# Fitting an antibody Fv to an archaeal ubiquitin-like domain

This site mixes negative charge with exposed nonpolar surface. Glutamates surround a patch where hydrophobic strand residues meet a helix bearing glycines and aromatic rings, so a binder must cover that patch while accommodating the acids and backbone polar groups beside it. The target is a ubiquitin-like domain-containing protein from Archaea. All structures and binding outcomes here are predicted rather than measured.

Target: MPFRVKVRNAESGSTVDMELEQENTVEEIIEGAAGYWEKDAGAYVIRRGKKLLRGQQTVSEAGIQNNDELELIPDPEGGFSGPPY

Starting Fv: VH: EVQLVQSGAEVKKPGSSVKVSCKASGGNFRKSFLSWVRQAPGQGLEWMGVIVAKFNLINYAQKFQGRVTITADESTSTAYMELSSLRSEDTAVYYCARVIDFSTRRLYWGQGTLVTVSS VL: NFMLTQPHSVSESPGKTVTISCTRSSGSITDMYVQWYQQRPGSAPTTVIYEDSKRPSGVPDRFSGSIDSSSNSASLTISGLKTEDEADYYCQSKDKITGEKVFGGGTKLTVL

Numbering runs sequentially along each chain. Each round modifies the incumbent, the best design so far.

## Round 1: heavy-chain K54S+F55W

In CDR-H2, Lys54 forms a salt bridge with target Glu28. Its neighbor Phe55 lies against target Met18, Leu20 and Glu28, and hydrogen-bonds to Glu19 backbone to backbone.

The pair is predicted to be strongly deleterious, and the starting design stays. No reliable binding geometry emerges, so contacts cannot show whether the shorter side chain or the larger ring is responsible.

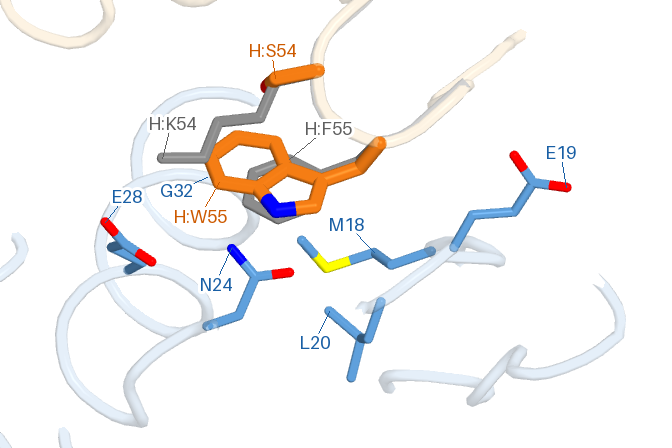
Heavy-chain K54S+F55W, with old side chains gray, new ones orange and target residues, including Met18, Leu20 and Glu28, blue. The close-ups each come from a single predicted structure, whose polar contacts are dashed; the description keeps to bonds found in a majority of the models.

## Round 2: heavy-chain L57V+R105K

Leu57 of CDR-H2 touches target Val16 and Tyr36, spanning strand and helix. Arg105 of CDR-H3 rests against target Glu38 and hydrogen-bonds to the Lys39 backbone.

Predicted affinity falls sharply, although both replacements are conservative. The variant's placement is uncertain. Valine may be too short for the span, or lysine may substitute poorly for arginine, but neither is tested alone.

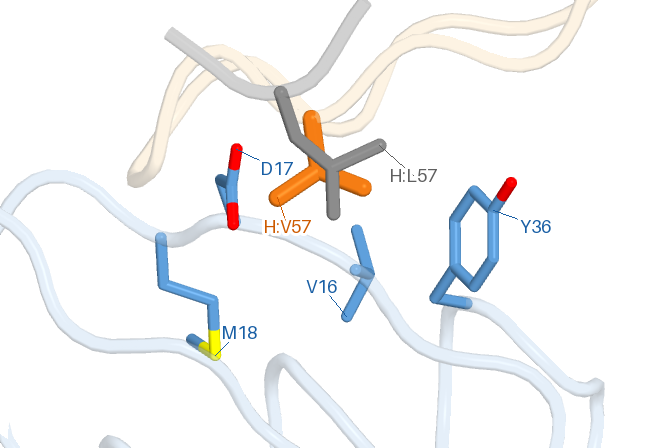
Heavy-chain L57V beside target Val16, Met18 and Tyr36.

## Round 3: heavy-chain K54H+F102H

Histidine replaces both Lys54, the partner of target Glu28, and CDR-H3 Phe102, which covers Glu31 and Gly32 on the target helix.

The result is a large predicted loss, with no dependable pose. Glycine leaves a flat helix surface that suits a phenyl ring, and the more polar imidazole may cover it poorly. The replacement at 54 could also contribute.

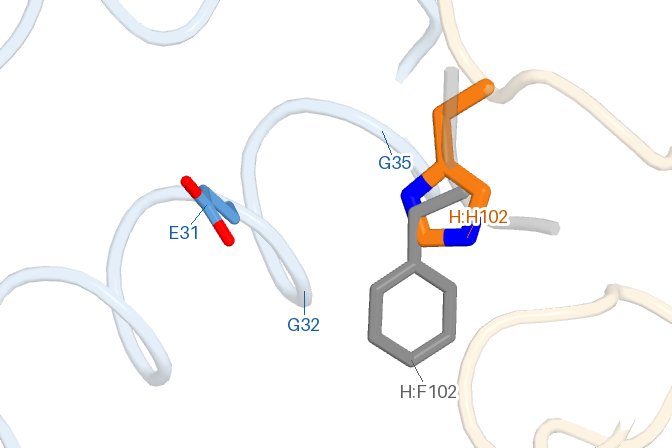
Heavy-chain F102H with target Glu31, Gly32 and Gly35.

## Round 4: heavy-chain F55W + light-chain I97S

Heavy-chain Phe55 sits among target Met18, Leu20 and Glu28, while light-chain Ile97 in CDR-L3 makes a backbone hydrogen bond with target Ser14.

The modelled interaction gets much weaker, and the complex is poorly defined. Serine could in principle keep a backbone bond, which casts suspicion on the tryptophan without isolating it.

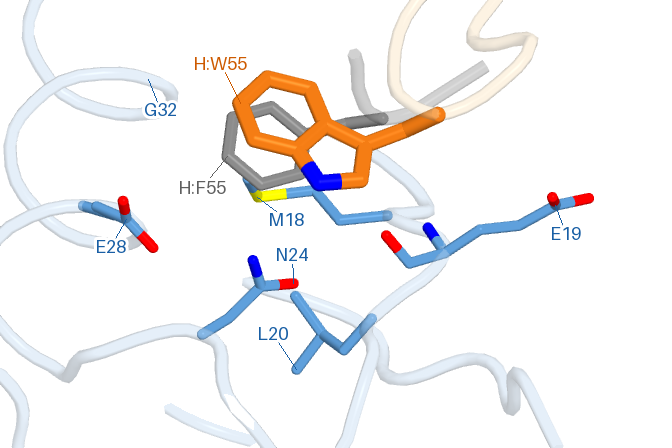
Heavy-chain F55W overlaid on the earlier design's pose, near target Met18, Leu20 and Glu28.

## Round 5: heavy-chain F55W + light-chain K94W

The same heavy-chain replacement now accompanies a change at light-chain Lys94, a CDR-L3 residue that hydrogen-bonds to the backbone of target Tyr36.

This combination is computed to be highly unfavorable and yields no trustworthy geometry. Every variant with heavy-chain Trp55 has lost ground, suggesting that indole fits poorly between strand and helix, though a second replacement is always present.

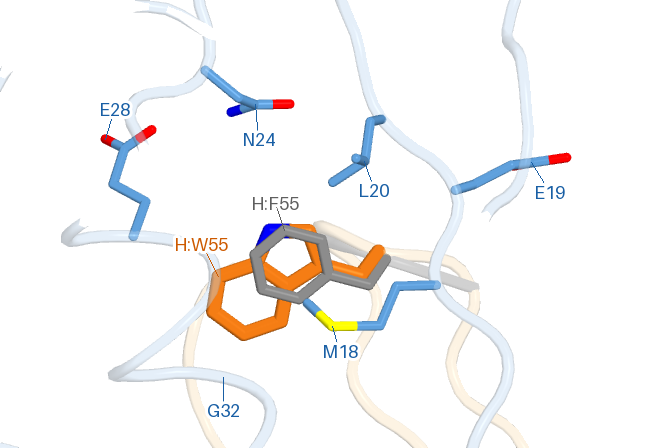
Heavy-chain F55W among target Met18, Glu19, Leu20 and Glu28.

## Round 6: heavy-chain F55Y+N56S

Both binder residues engage target Glu19: Phe55 through its backbone, and Asn56 through a hydrogen bond and close packing.

Predicted affinity drops steeply, and the Fv has no well-defined position. The added hydroxyl may be costly beside target Met18 and Leu20, or serine may fall short of Glu19.

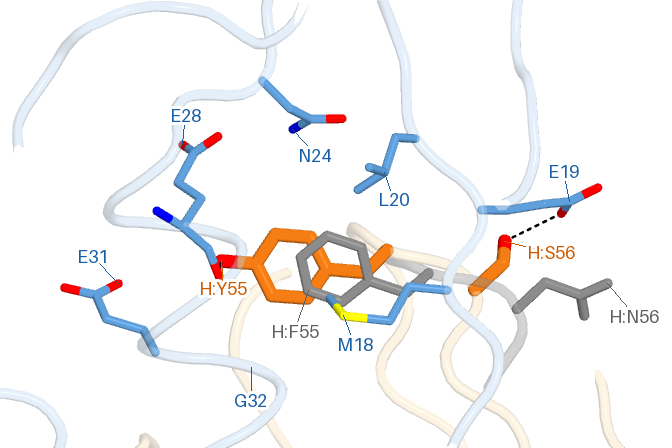
Heavy-chain F55Y+N56S near target Met18, Glu19 and Leu20.

## Round 7: light-chain M32E

Met32 of CDR-L1 leans on target Trp37 and Glu38, at the end of the helix.

The replacement is predicted to be deleterious. There is no reliable pose to inspect, but repulsion between the new carboxylate and target Glu38 is a plausible cause.

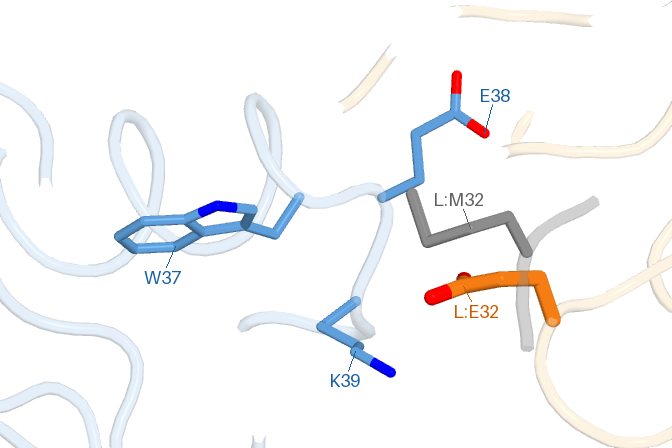
Light-chain M32E beside target Trp37, Glu38 and Lys39.

## Round 8: heavy-chain F102H

Phe102, the binder's cover for target Glu31 and Gly32, now changes alone.

The modelled interaction gets weaker, leaving the starting design as incumbent. Although the new contacts are uncertain, this isolates a preference for phenylalanine over histidine, probably for its nonpolar face. The larger loss in round 3 suggests that heavy-chain K54H carries its own cost.

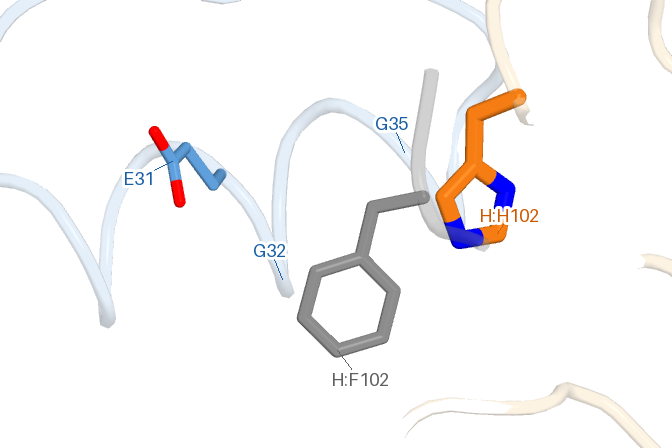
Heavy-chain F102H superimposed on the earlier design's pose, with target Glu31, Gly32 and Gly35.

## Round 9: light-chain D52N+K96L

Asp52 in CDR-L2 has no persistent contact with the target. Lys96 in CDR-L3 only grazes target Ser12, Ser14 and Trp37.

The pair brings a large predicted gain and becomes the incumbent. Leu96 settles against target Ser12, while Asn52 remains unengaged. Leucine may be easier to bury here than a lysine without a charge partner. Removing Asp52 could also ease long-range repulsion from the acidic target, so the credit belongs to the pair.

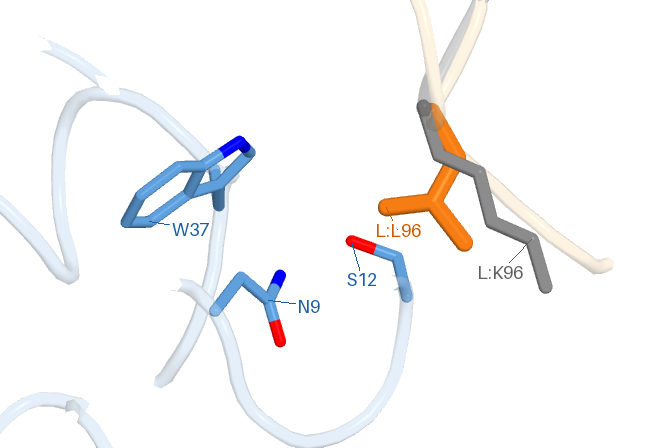
Light-chain K96L with target Asn9, Ser12 and Trp37.

## Round 10: heavy-chain K54L

In the incumbent, Lys54 both lies along target Glu28 and forms a salt bridge with it.

Predicted affinity rises sharply, and the replacement is carried forward. Leu54 keeps the packing, while heavy-chain Lys31 now contacts Glu28 and takes over the salt bridge. Light-chain Lys94 also gains contact with target Tyr36.

The likely benefit is a division of labor, with leucine covering the glutamate's methylene groups and another residue pairing with its charge. Serine and histidine, tried earlier in pairs, would offer less nonpolar cover.

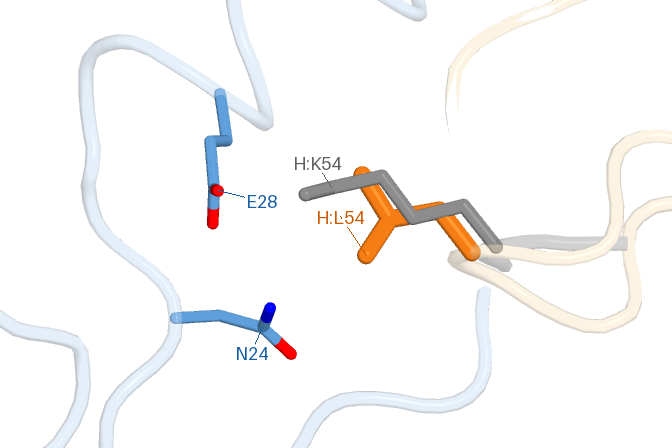
Heavy-chain K54L beside target Asn24 and Glu28.

## Round 11: heavy-chain R105Q + light-chain M32G

Both old residues touch target Glu38. Heavy-chain Arg105 also bonds to the target's Lys39 backbone, and light-chain Met32 contacts its Trp37.

The combination is computed to be favorable and joins the incumbent. Gln105 stays against Glu38 without the backbone bond, and Gly32 hardly reaches it. Light-chain Leu96 gains packing and a backbone hydrogen bond with target Trp37, and light-chain Lys94 meets Glu38, while Leu96 and neighboring Ile97 leave target Ser12. Reduced bulk may let CDR-L3 approach the helix end, though the replacements' separate effects are unknown.

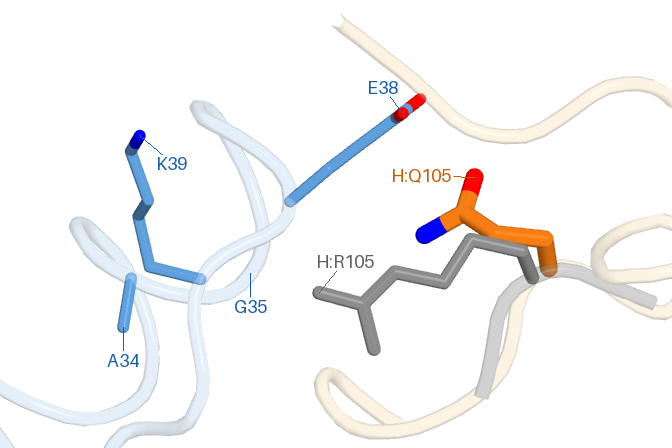
Heavy-chain R105Q near target Gly35, Glu38 and Lys39.

## Round 12: heavy-chain L57W+Q105Y

Binder Leu57 now contacts target Val16, Met18 and Tyr36, and Gln105 rests on target Glu38.

A large predicted loss follows, so neither replacement is kept. Trp57 retains only the Tyr36 contact. Tyr105 touches target Gly35 and Glu38 and bonds to the Gly35 backbone, while heavy-chain Lys31 gains a salt bridge to target Glu31. These additions apparently fail to offset the lost hydrophobic contact with the strand.

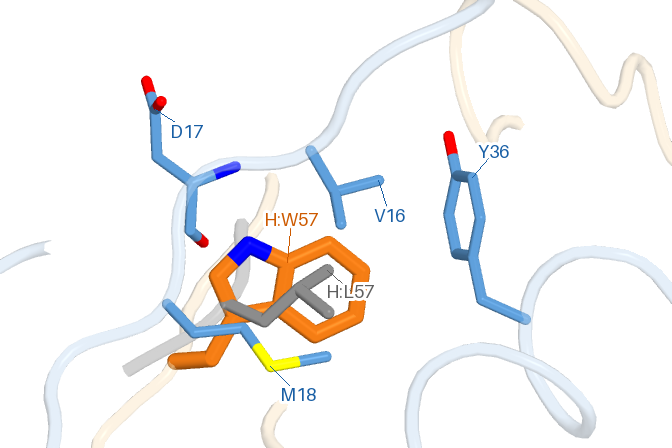
Heavy-chain L57W with target Val16, Met18 and Tyr36.

## Round 13: heavy-chain F102K + light-chain G99M

Heavy-chain Phe102 lies over target Glu31 and Gly32. Light-chain Gly99, in CDR-L3, just brushes target Tyr36.

The pair is predicted to be strongly deleterious and is dropped. Lys102 finds no lasting contact despite the nearby acids. Met99 reaches target Tyr36 and Trp37, and other gains include a salt bridge from light-chain Lys94 to target Glu38. However, heavy-chain Leu54 loses target Glu28, and light-chain Leu96 loses Trp37. Uncovering the helix probably hurts, consistent with round 8, and methionine may also displace Leu96.

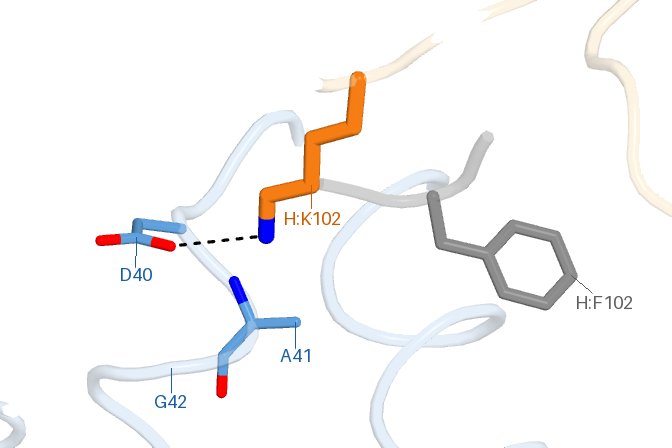
Heavy-chain F102K, with the old binder overlaid on the new pose, near target Asp40, Ala41 and Gly42.

## Round 14: heavy-chain F33Y+L54H

Phe33 of CDR-H1 sits against target Gly35 and Tyr36, while Leu54 covers target Glu28.

The modelled interaction becomes far weaker, and the incumbent stands. Tyr33 keeps the packing and adds hydrogen bonds to the target backbone at Gly32 and Tyr36. His54 trades Glu28 for a bond to target Asn24, and heavy-chain Phe55 loses target Ile29. The new bonds may not repay the lost packing and the cost of stripping water from polar groups.

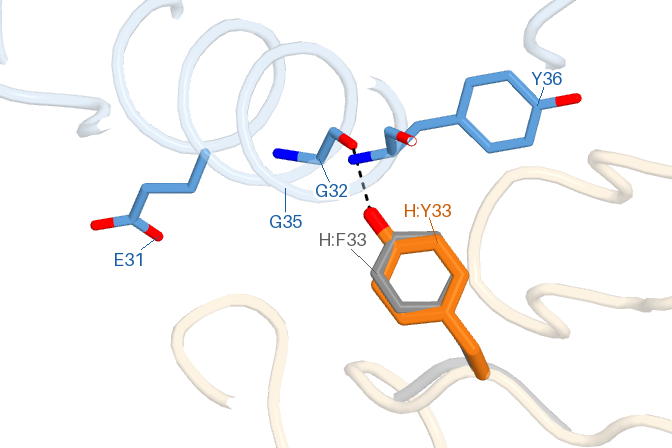
Heavy-chain F33Y beside target Gly32, Gly35 and Tyr36.

## Round 15: heavy-chain Q105R + light-chain G32I

Heavy-chain Gln105 lies against target Glu38, which light-chain Gly32 only skims.

Predicted affinity falls, and the pair is not retained. Both new side chains contact Glu38, but arginine does not recover its bond to target Lys39. Light-chain Tyr33 loses its packing and backbone bond with Glu38, and light-chain Leu96 loses its backbone bond to target Trp37. Added bulk plausibly holds the light chain away, mirroring round 11.

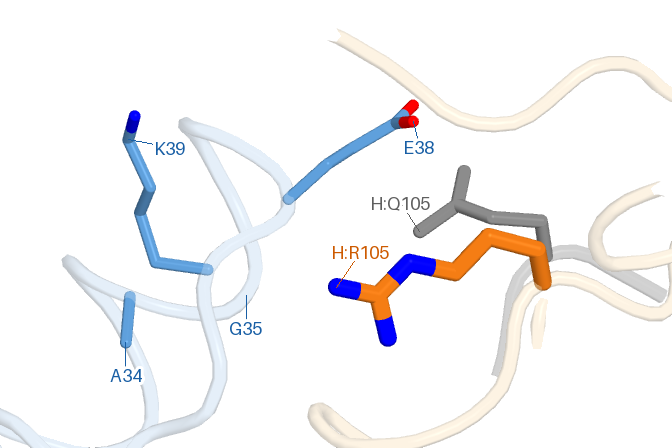
Heavy-chain Q105R with target Gly35, Glu38 and Lys39.

## The resulting design and what the site favors

The best design carries heavy-chain K54L+R105Q and light-chain M32G+D52N+K96L. It shows a large predicted gain over the start and has a well-defined modelled interface.

Final Fv: VH: EVQLVQSGAEVKKPGSSVKVSCKASGGNFRKSFLSWVRQAPGQGLEWMGVIVALFNLINYAQKFQGRVTITADESTSTAYMELSSLRSEDTAVYYCARVIDFSTQRLYWGQGTLVTVSS VL: NFMLTQPHSVSESPGKTVTISCTRSSGSITDGYVQWYQQRPGSAPTTVIYENSKRPSGVPDRFSGSIDSSSNSASLTISGLKTEDEADYYCQSKDLITGEKVFGGGTKLTVL

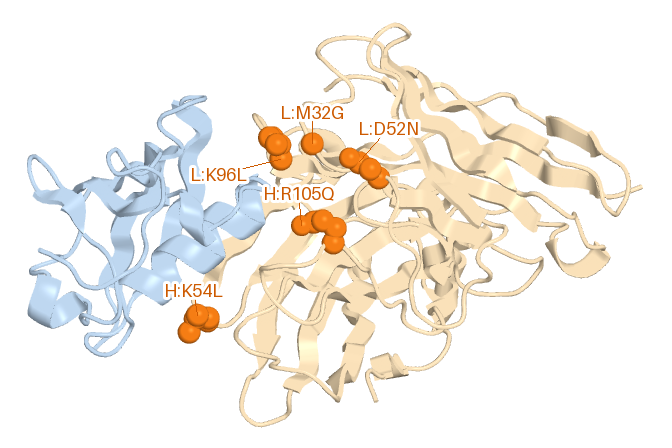
The whole final complex, with the target pale blue, the binder pale orange and side chains that differ from the start as orange spheres.

The predictions favor a nonpolar heavy-chain core: Phe33 and Phe102 over the helix glycines, Phe55 and Leu57 between strand and helix, and Leu54 against target Glu28. Single replacements support Leu54 and Phe102, while the other preferences rest on pairs. Polar heavy-chain residues surround this core, with Lys31 pairing with target Glu28, Asn56 bonding to Glu19 and Asn59 to Tyr36.

Near target Trp37 and Glu38, the models favor light-chain Leu96 and the compact combination of light-chain Gly32 with heavy-chain Gln105. This appears to leave room for hydrogen bonds involving backbone, from light-chain Tyr33, Lys94 and Leu96 to target Glu38, Tyr36 and Trp37 respectively. Light-chain Ile97 holds target Ser14 in a similar way.

The predictions argue against an acid at light-chain 32, extra bulk around target Glu38, larger rings at heavy-chain 55, resizing heavy-chain Leu57, and histidine or lysine at heavy-chain 102. They also disfavor designs that gain hydrogen bonds or salt bridges while giving up nonpolar fit.